Client: What surface does the binder cover on this target, a transposase IS200-like domain-containing protein from Bacteroidota?

Consultant: It covers a partly hydrophobic helical face and neighbouring loops rich in arginine and tryptophan. The structures and effects discussed here come from a computational model, so they are plausible but unconfirmed.

Client: The target sequence is: MRLRLSPGDASAIRSRIKIIPILQNLTGWCNLTCMAIHTAVHHSGIYFITFTCYRWLRLFEMANAYSEVYNFFGILNRQGHQVLGYVIMPNHVHMLLYFCTTGQPLNTVIGNGKRFIGYEIIRRLKAKGADAVLHLLKEGVSPVESKKGKLHQLWQDTFDVKVCRTEKFILQKLNYLHANPSRGRWKLCNEPYEYEHSSAAFYEIGKRDNIWLKDYRDFLALVQD

The starting design, a 63-residue minibinder and our first baseline, is: MKTEQEAAFDILAAGLEDARDIPDFKELARETYRILKRFFAENGPTPSSEELLEEFRKRFLDS

Computed backbone of the complex, before any changes:
């Protein structure tokens, strides 16, 4: 099955993106970040995005920084993007996003959000006197980045994005992210809708607390079924 | 009261427990071990530092 936003545009875009991500996995990512040519996402579409704290540290929990992620979602909404689903785990975020291109690539939009969330996490950790974790985050900075003035390493991955080409894939990722708090080692809740920092209650029981959260079904004209 | 070494161990170990299912877990664990060793070296190794390093190896690297 093939994703199509429009026959000509979707086909050409998918072909280039598909080839580039495969090469990224085979060649290591430092060369690609230096060039930034095949990691840049310039096209409108629905994307599954993950960002994970450095060393999987539970920084959102330690800093109680969930509100900063919600602030980022609000900024995305004001920029014309639409959050279609999310979960904020103690150490990582999953989200479904309708990206409506505005001239900046998705990479930059997400990178800016991660930077501002990271600054607030550090500020809150300092305010709590969390010296051990602050020291570990300092140890994570490479010598090159340290010379450029970077003081703390907040994130494990630079950019983890998957394009959502079909409703089946969107639903698969939505179900995955909603189940995350109740599965595996987490056991944060019994049922997905019980976890506070998740879109599960919006979808499962109609809870409408956040104006920036939209139903993915309203955006299905953008994908193939 | 936890020493700074014990706190660093606990924080890093919790992250690795959360990540056990990723495909590159052993690589992550080895890199995390290097970070812990460097942290201990900078703060002066103690007998408990060596015990914590051995516990790390047994828990994340040997099995």
């Amino acid at each position: 099955m093939r994703l199509r936003l429009s026959p000509g545009d979707a086909s050409a875009i998918r072909s280039r993106i598909k080839i580039i991500p495969i090469l990224q996995n085979l060649t290591g990512w430092c060369n690609l970040t230096c060039m930034a040519i095949h990691t840049a996402v310039h096209h409108s579409g629905i994307y599954f995005i993950t960002f994970t704290c450095y060393r999987w540290l539970r920084l959102f929990e330690m800093a109680n920084a969930y509100s900063e992620v919600y602030n980022f979602f609000g900024i995305l909404n004001r920029q014309g993007h639409q959050v279609l689903g999310y979960v904020i785990m103690p150490n990582h975020v999953h989200m479904l996003l309708y990206f409506c291109t505005t001239g900046q690539p998705l990479n930059t939009v997400i990178g800016n959000g991660k930077r501002f969330i990271g600054y607030e996490i550090i500020r809150r950790l300092k305010a709590k006197g969390a010296d051990a974790v602050l020291h570990l985050l300092k140890e994570g900075v490479s010598p090159v980045e340290s010379k450029k003035g970077k003081l703390h390493q907040l994130w494990q991955d630079t950019f983890d994005v998957k394009v959502c080409r079909t409703e089946k894939f969107i639903l698969q990722k939505l179900n995955y992210l909603h189940a995350n708090p109740s599965r595996g080692r987490w056991k944060l809740c019994n049922e997905p809708y019980e976890y506070e920092h998740s879109s599960a209650a919006f979808y499962e029981i109609g809870k409408r607390d956040n104006i920036w959260l939209k139903d993915y079904r309203d955006f299905l004209a953008l994908v193939q079924d | 009261m936890k020493t700074e070494q014990e706190a660093a161990f606990d924080i890093l170990a919790a992250g690795l427990e959360d990540a056990r299912d990723i495909p590159d877990f052993k690589e992550l664990a080895r890199e995390t071990y290097r970070i812990l060793k460097r942290f201990f070296a900078e703060n002066g190794p103690t007998p408990s530092s060596e015990e914590l390093l051995e516990e790390f190896r047994k828990r994340f690297l040997d099995s």

What happens with E17D, A19L and R20E? Binder E17 hydrogen-bonds to the backbone of target R185, A19 rests on target W56, and R20 lies against the similarly charged R185.

Consultant: The predicted effect is strongly negative, and the mutant has no reliable placement. Leucine may crowd W56, but the replacements cannot be judged separately.

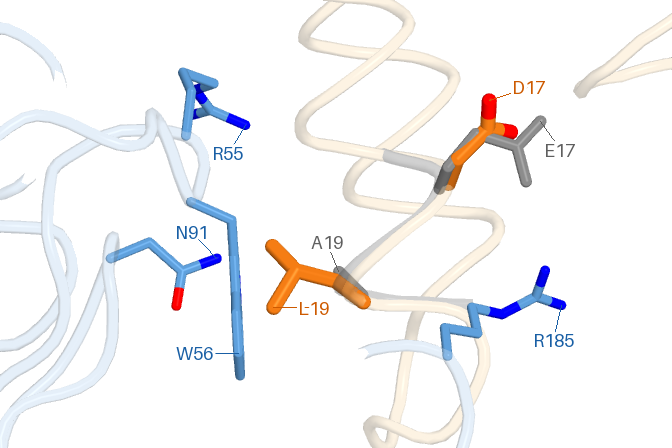
E17D and A19L overlaid on the baseline pose near target W56 and R185, with old side chains gray, new ones orange and target residues blue. Dashes in these pictures mark polar contacts in a single prediction; the text goes by what most predictions agree on, which may be fewer bonds.

Client: What about E17V with E31N? Besides the bond from E17 to target R185, this involves E31's salt bridge to target R55.

Consultant: Here the predicted effect is heavily negative, with no dependable pose. Both acids become neutral, which may suit these arginine-rich loops poorly.

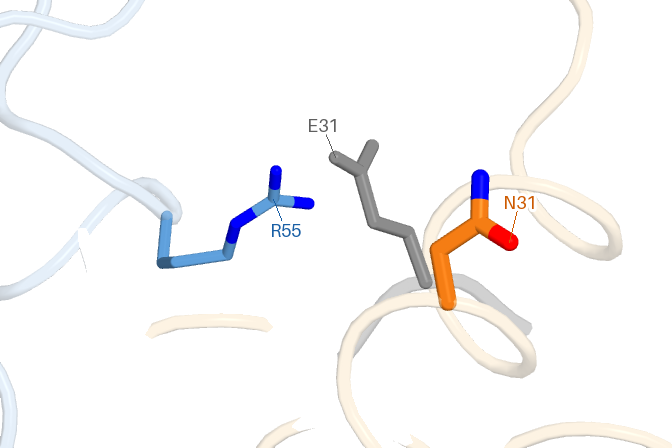
E31N overlaid on the baseline pose beside target R55.

Client: And E4L, E17D and A19Y? E4 grazes target D131 and A132, while E17 meets target R185 and A19 meets target W56.

Consultant: The model cannot settle on a complex, and the predicted effect is sharply negative. Tyrosine may need more room than W56 leaves.

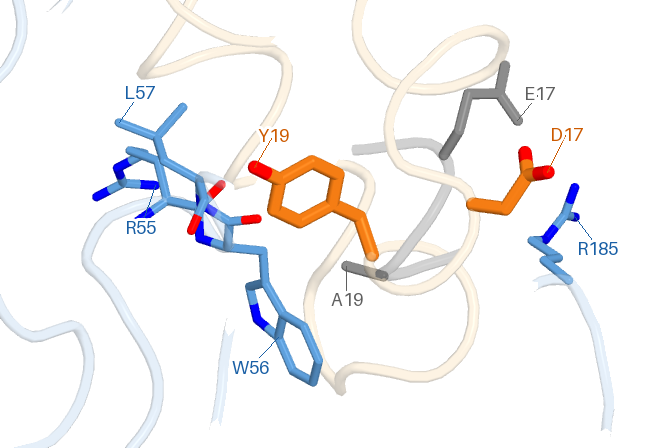
A19Y and E17D overlaid on the baseline pose near target W56 and R185.

Client: Take I11W, G15I and F39T. I11 nestles among target L57, M62, V133 and L136, G15 skims target R55 and W56, and F39 lies on target H135 and L136.

Consultant: They have a large negative predicted effect and leave the pose uncertain. Added bulk on the first helix could obstruct the approach, while threonine may cover too little of L136.

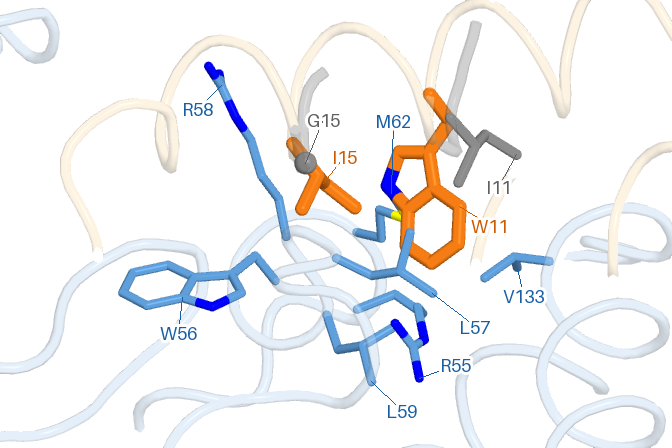
I11W and G15I overlaid on the baseline pose near target W56, L57, M62 and V133.

Client: How do E4Q, A19I and R20L fare? The old residues lie by target D131 and A132, W56, and R185, respectively.

Consultant: No convincing pose emerges, and the predicted effect is strongly negative. Removing the repulsion from R185 is not enough here, perhaps because position 19 grows again.

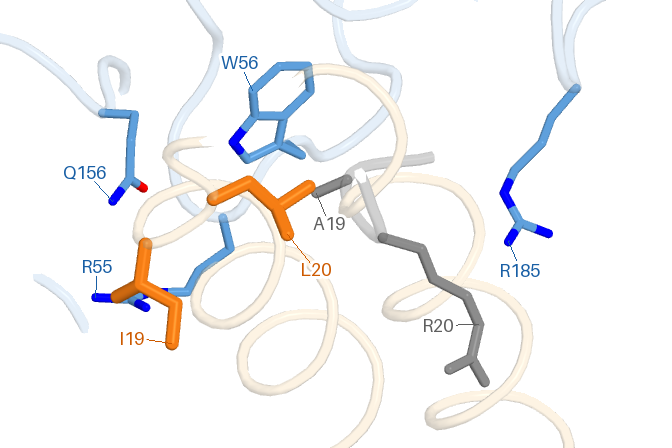
A19I and R20L overlaid on the baseline pose near target W56 and R185.

Client: Consider D18E, I35L and F39M. D18 forms a salt bridge with target R58, hydrogen-bonds to target N91 and touches target W186. I35 contacts target R55, and F39 covers target H135 and L136.

Consultant: The predicted effect is strongly positive, so this mutant becomes the baseline. E18 keeps R58 and W186 but loses N91. L35 now meets target Y54, L136 and E139, and M39 retains H135 and L136. Elsewhere, binder E4 engages target A132 and H135, and binder L12 reaches target L57. Leucine and flexible methionine may fit the helical face better, though no replacement is isolated.

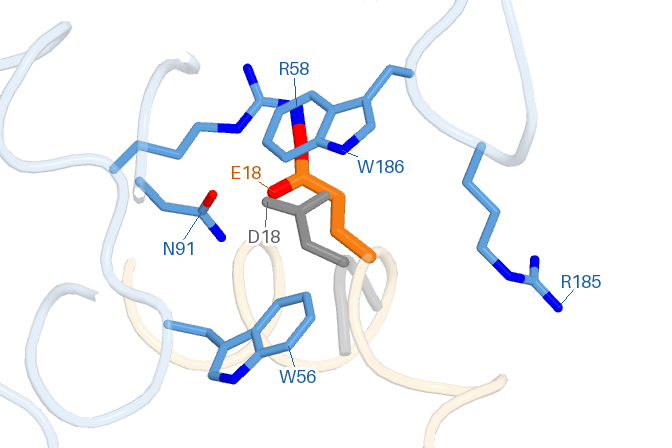
D18E among target R58, N91 and W186.

Client: What follows from E4A, R20L and E42F? E4 and E42 both hydrogen-bond to target H135. E4 also touches target A132, E42 is near acidic target E139, and R20 leans on target R185.

Consultant: A strongly negative effect is predicted, without a trustworthy pose. Losing the polar partners of H135 may outweigh any relief from like charges.

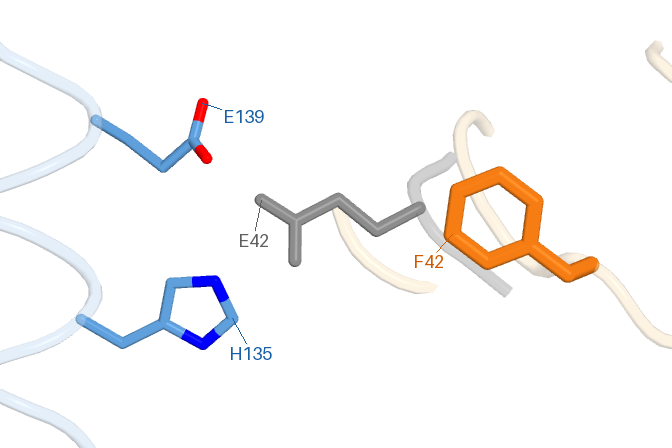
E42F overlaid on the baseline pose by target H135 and E139.

Client: And I11H with E18D? I11 contacts target L57, M62 and V133, while E18 pairs with target R58 and touches target W186.

Consultant: This pair's predicted effect is large and positive, and it is carried forward as the baseline. The restored D18 keeps R58 and W186, regains the hydrogen bond to target N91 and touches target W56, so the shorter acid may fit this site better. H11 retains only M62, and its contacts offer no explanation for the gain.

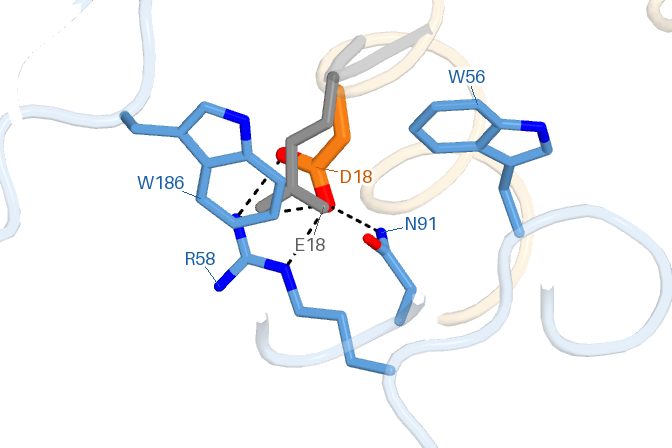
E18D near target W56, R58, N91 and W186, with the old binder laid onto the new pose.

Client: What of E17A, A19M and M39F? E17 now only brushes target R185, A19 sits on target W56, and M39 on target H135 and L136.

Consultant: The predicted effect is severely negative, and the binder's position becomes unclear. Crowding at 19 is again plausible, and phenylalanine may add to the problem.

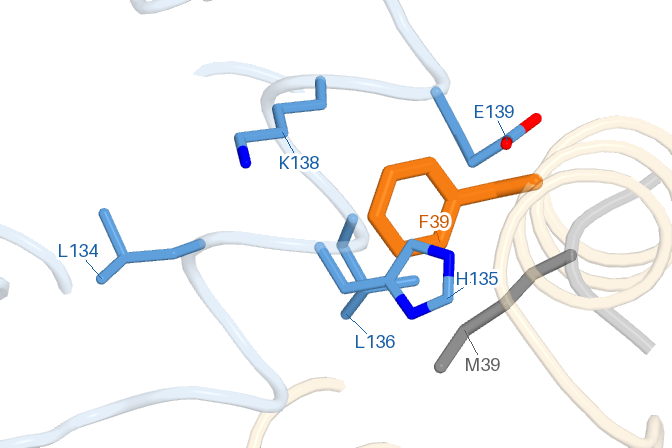
M39F overlaid on the baseline pose near target H135, L136 and E139.

Client: How about E4L, A7L and E31D? E4 contacts target A132 and H135, A7 grazes A132, and E31 bridges to target R55.

Consultant: The predicted effect is essentially neutral, so the baseline stays. L4 lies against target D131 and A132, L7 meets A132, and the shorter D31 scarcely reaches R55. New packing may offset the lost polar contacts, or those contacts may matter little.

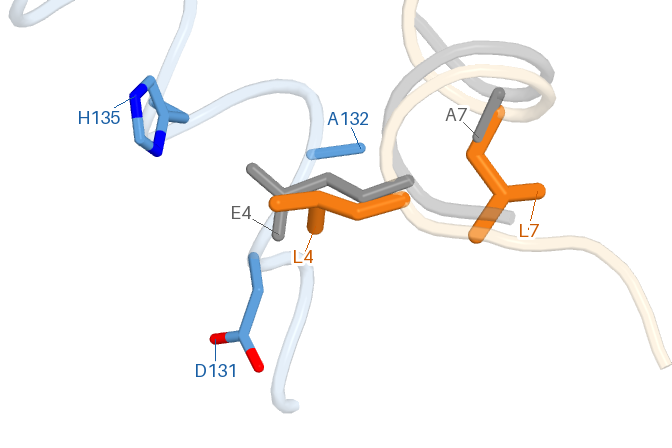
E4L and A7L near target D131, A132 and H135.

Client: Suppose E17A comes with F25H. E17 skims target R185, and F25 has no lasting contact with the target.

Consultant: The predicted effect is very negative, with no credible pose. The interface contacts do not explain it. F25 may support the binder's own fold, which a more polar histidine could disturb.

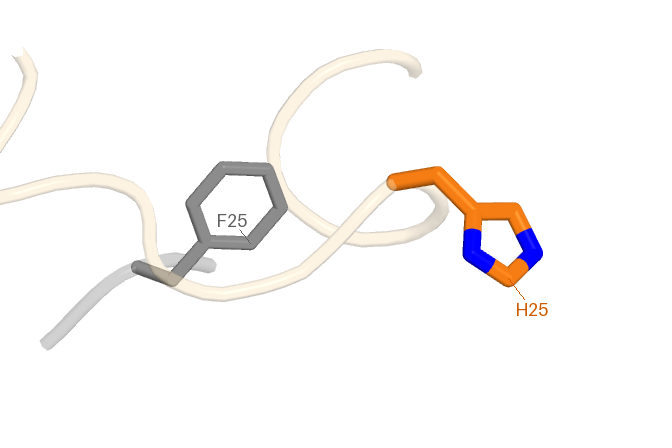
F25H overlaid on the baseline pose, with no target residue close enough to draw.

Client: And A14Q with E17A? A14 only just reaches target R58, as E17 does target R185.

Consultant: Their predicted effect is negligible, and neither is kept. Q14 settles against R58, while A17 makes no persistent contact. Unless glutamine compensates, E17 looks dispensable, which points toward the companions of E17A in the earlier mutants.

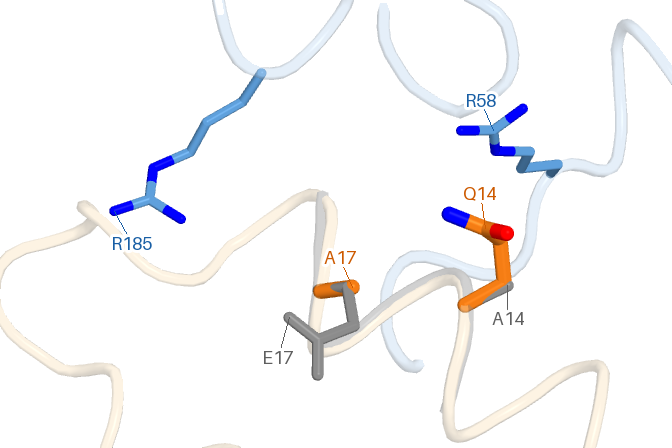
A14Q and E17A near target R58 and R185.

Client: What happens with E31D and T32N? E31 makes its salt bridge to target R55, which T32 touches lightly.

Consultant: The predicted effect is negative. N32 hydrogen-bonds to R55, but D31 loses the bridge. Other contacts shift: binder H11 gains target V133, for example, while binder L35 loses target Y54. Since E31D is tolerated in another mutant, T32N or the combination may be responsible.

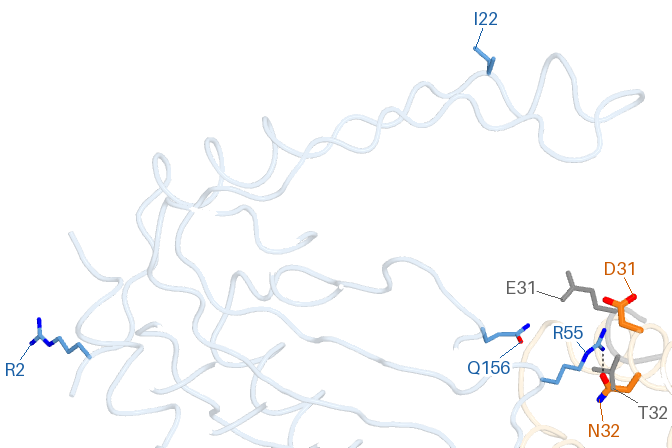
E31D and T32N near target R55 and Q156.

Client: Consider E17S, D18N and R20Y. E17 and R20 lie near target R185, and D18 engages target W56, R58, N91 and W186.

Consultant: For these, the predicted effect is strongly negative and the pose is unresolved. Asparagine lacks the charge to pair with R58, a possible contributor alongside the bulky tyrosine.

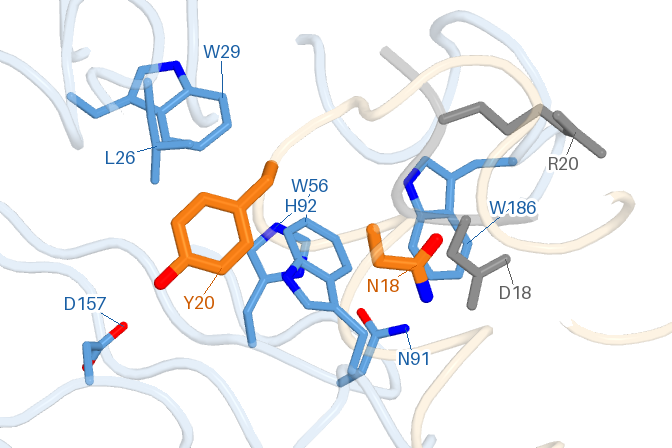
D18N and R20Y overlaid on the baseline pose near target W56, N91 and W186.

Client: What about P23E, T32S and M39F? Loop residue P23 makes no regular target contact, T32 brushes target R55, and M39 covers target H135 and L136.

Consultant: A negative effect is predicted, although the new residues keep much the same contacts. Binder H11 gains target V133, but binder R38 loses its salt bridge to target E139, and binder E42 its hydrogen bond to H135. The rigid ring at 39 may displace these neighbours, though the other replacements could contribute.

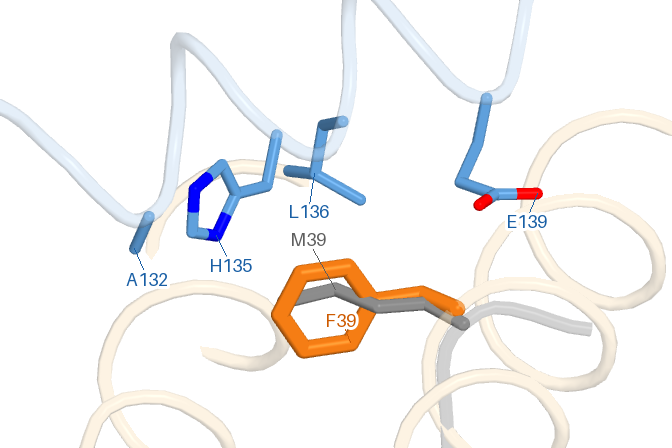
M39F near target H135, L136 and E139.

Client: And D18L, A19E and P23D? D18 sits among target W56, R58, N91 and W186, A19 touches W56, and P23 stays clear of the target.

Consultant: The predicted effect is plainly negative. L18 lies against target R185 and W186 but gives up the R58 salt bridge, a likely cost. E19 keeps W56 and hydrogen-bonds to N91, so a larger polar residue can be accommodated there.

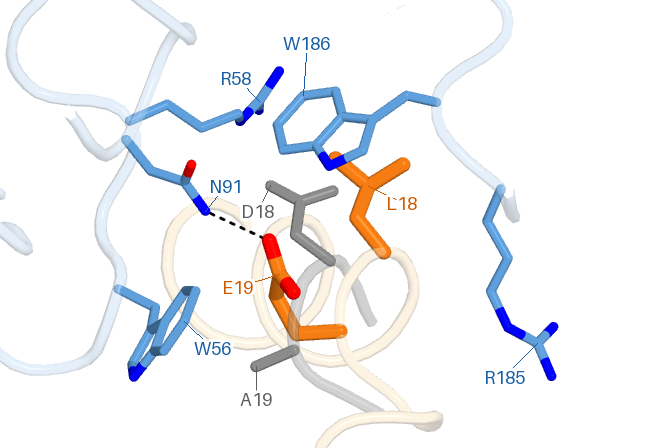
D18L and A19E near target W56, R58, N91 and W186.

Client: Which design is best overall?

Consultant: The one carrying I11H, I35L and F39M, with position 18 back at aspartate. Its modelled interface is confident, and it is predicted to be far better than the start.

Its sequence is: MKTEQEAAFDHLAAGLEDARDIPDFKELARETYRLLKRMFAENGPTPSSEELLEEFRKRFLDS

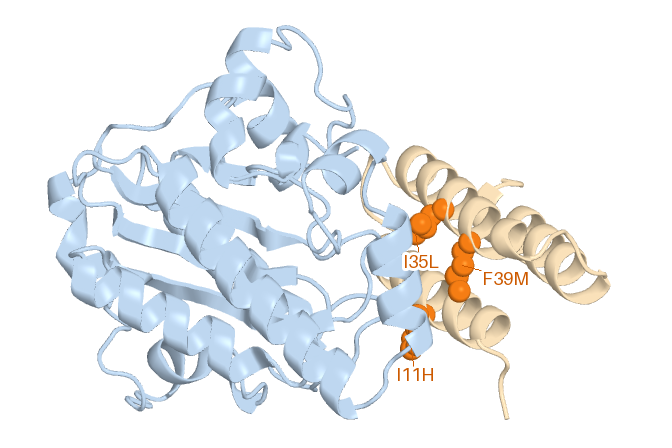
The whole final complex, with the target pale blue, the binder pale orange and side chains that differ from the start as orange spheres.

Client: What does this target want from a binder?

Consultant: In the target's loops, the predictions favor a short acid at binder position 18 for R58 and N91, alanine at 19 against W56, and E31 beside R55. On its helical face, they favor binder A8, L12, L35 and M39 around target L136, with binder H11 against target M62. At the edge, binder E4 and E42 hydrogen-bond to target H135, and binder R38 pairs with target E139. Binder positions 4, 7, 14 and 17 appear more tolerant.

The predictions argue against neutralizing binder position 18, placing large hydrophobic residues at 19, adding bulk at 11 and 15 together, or returning to phenylalanine at 39. They also favor leaving binder R20, F25 and T32 alone. Every mutant combines replacements, so each preference remains an inference.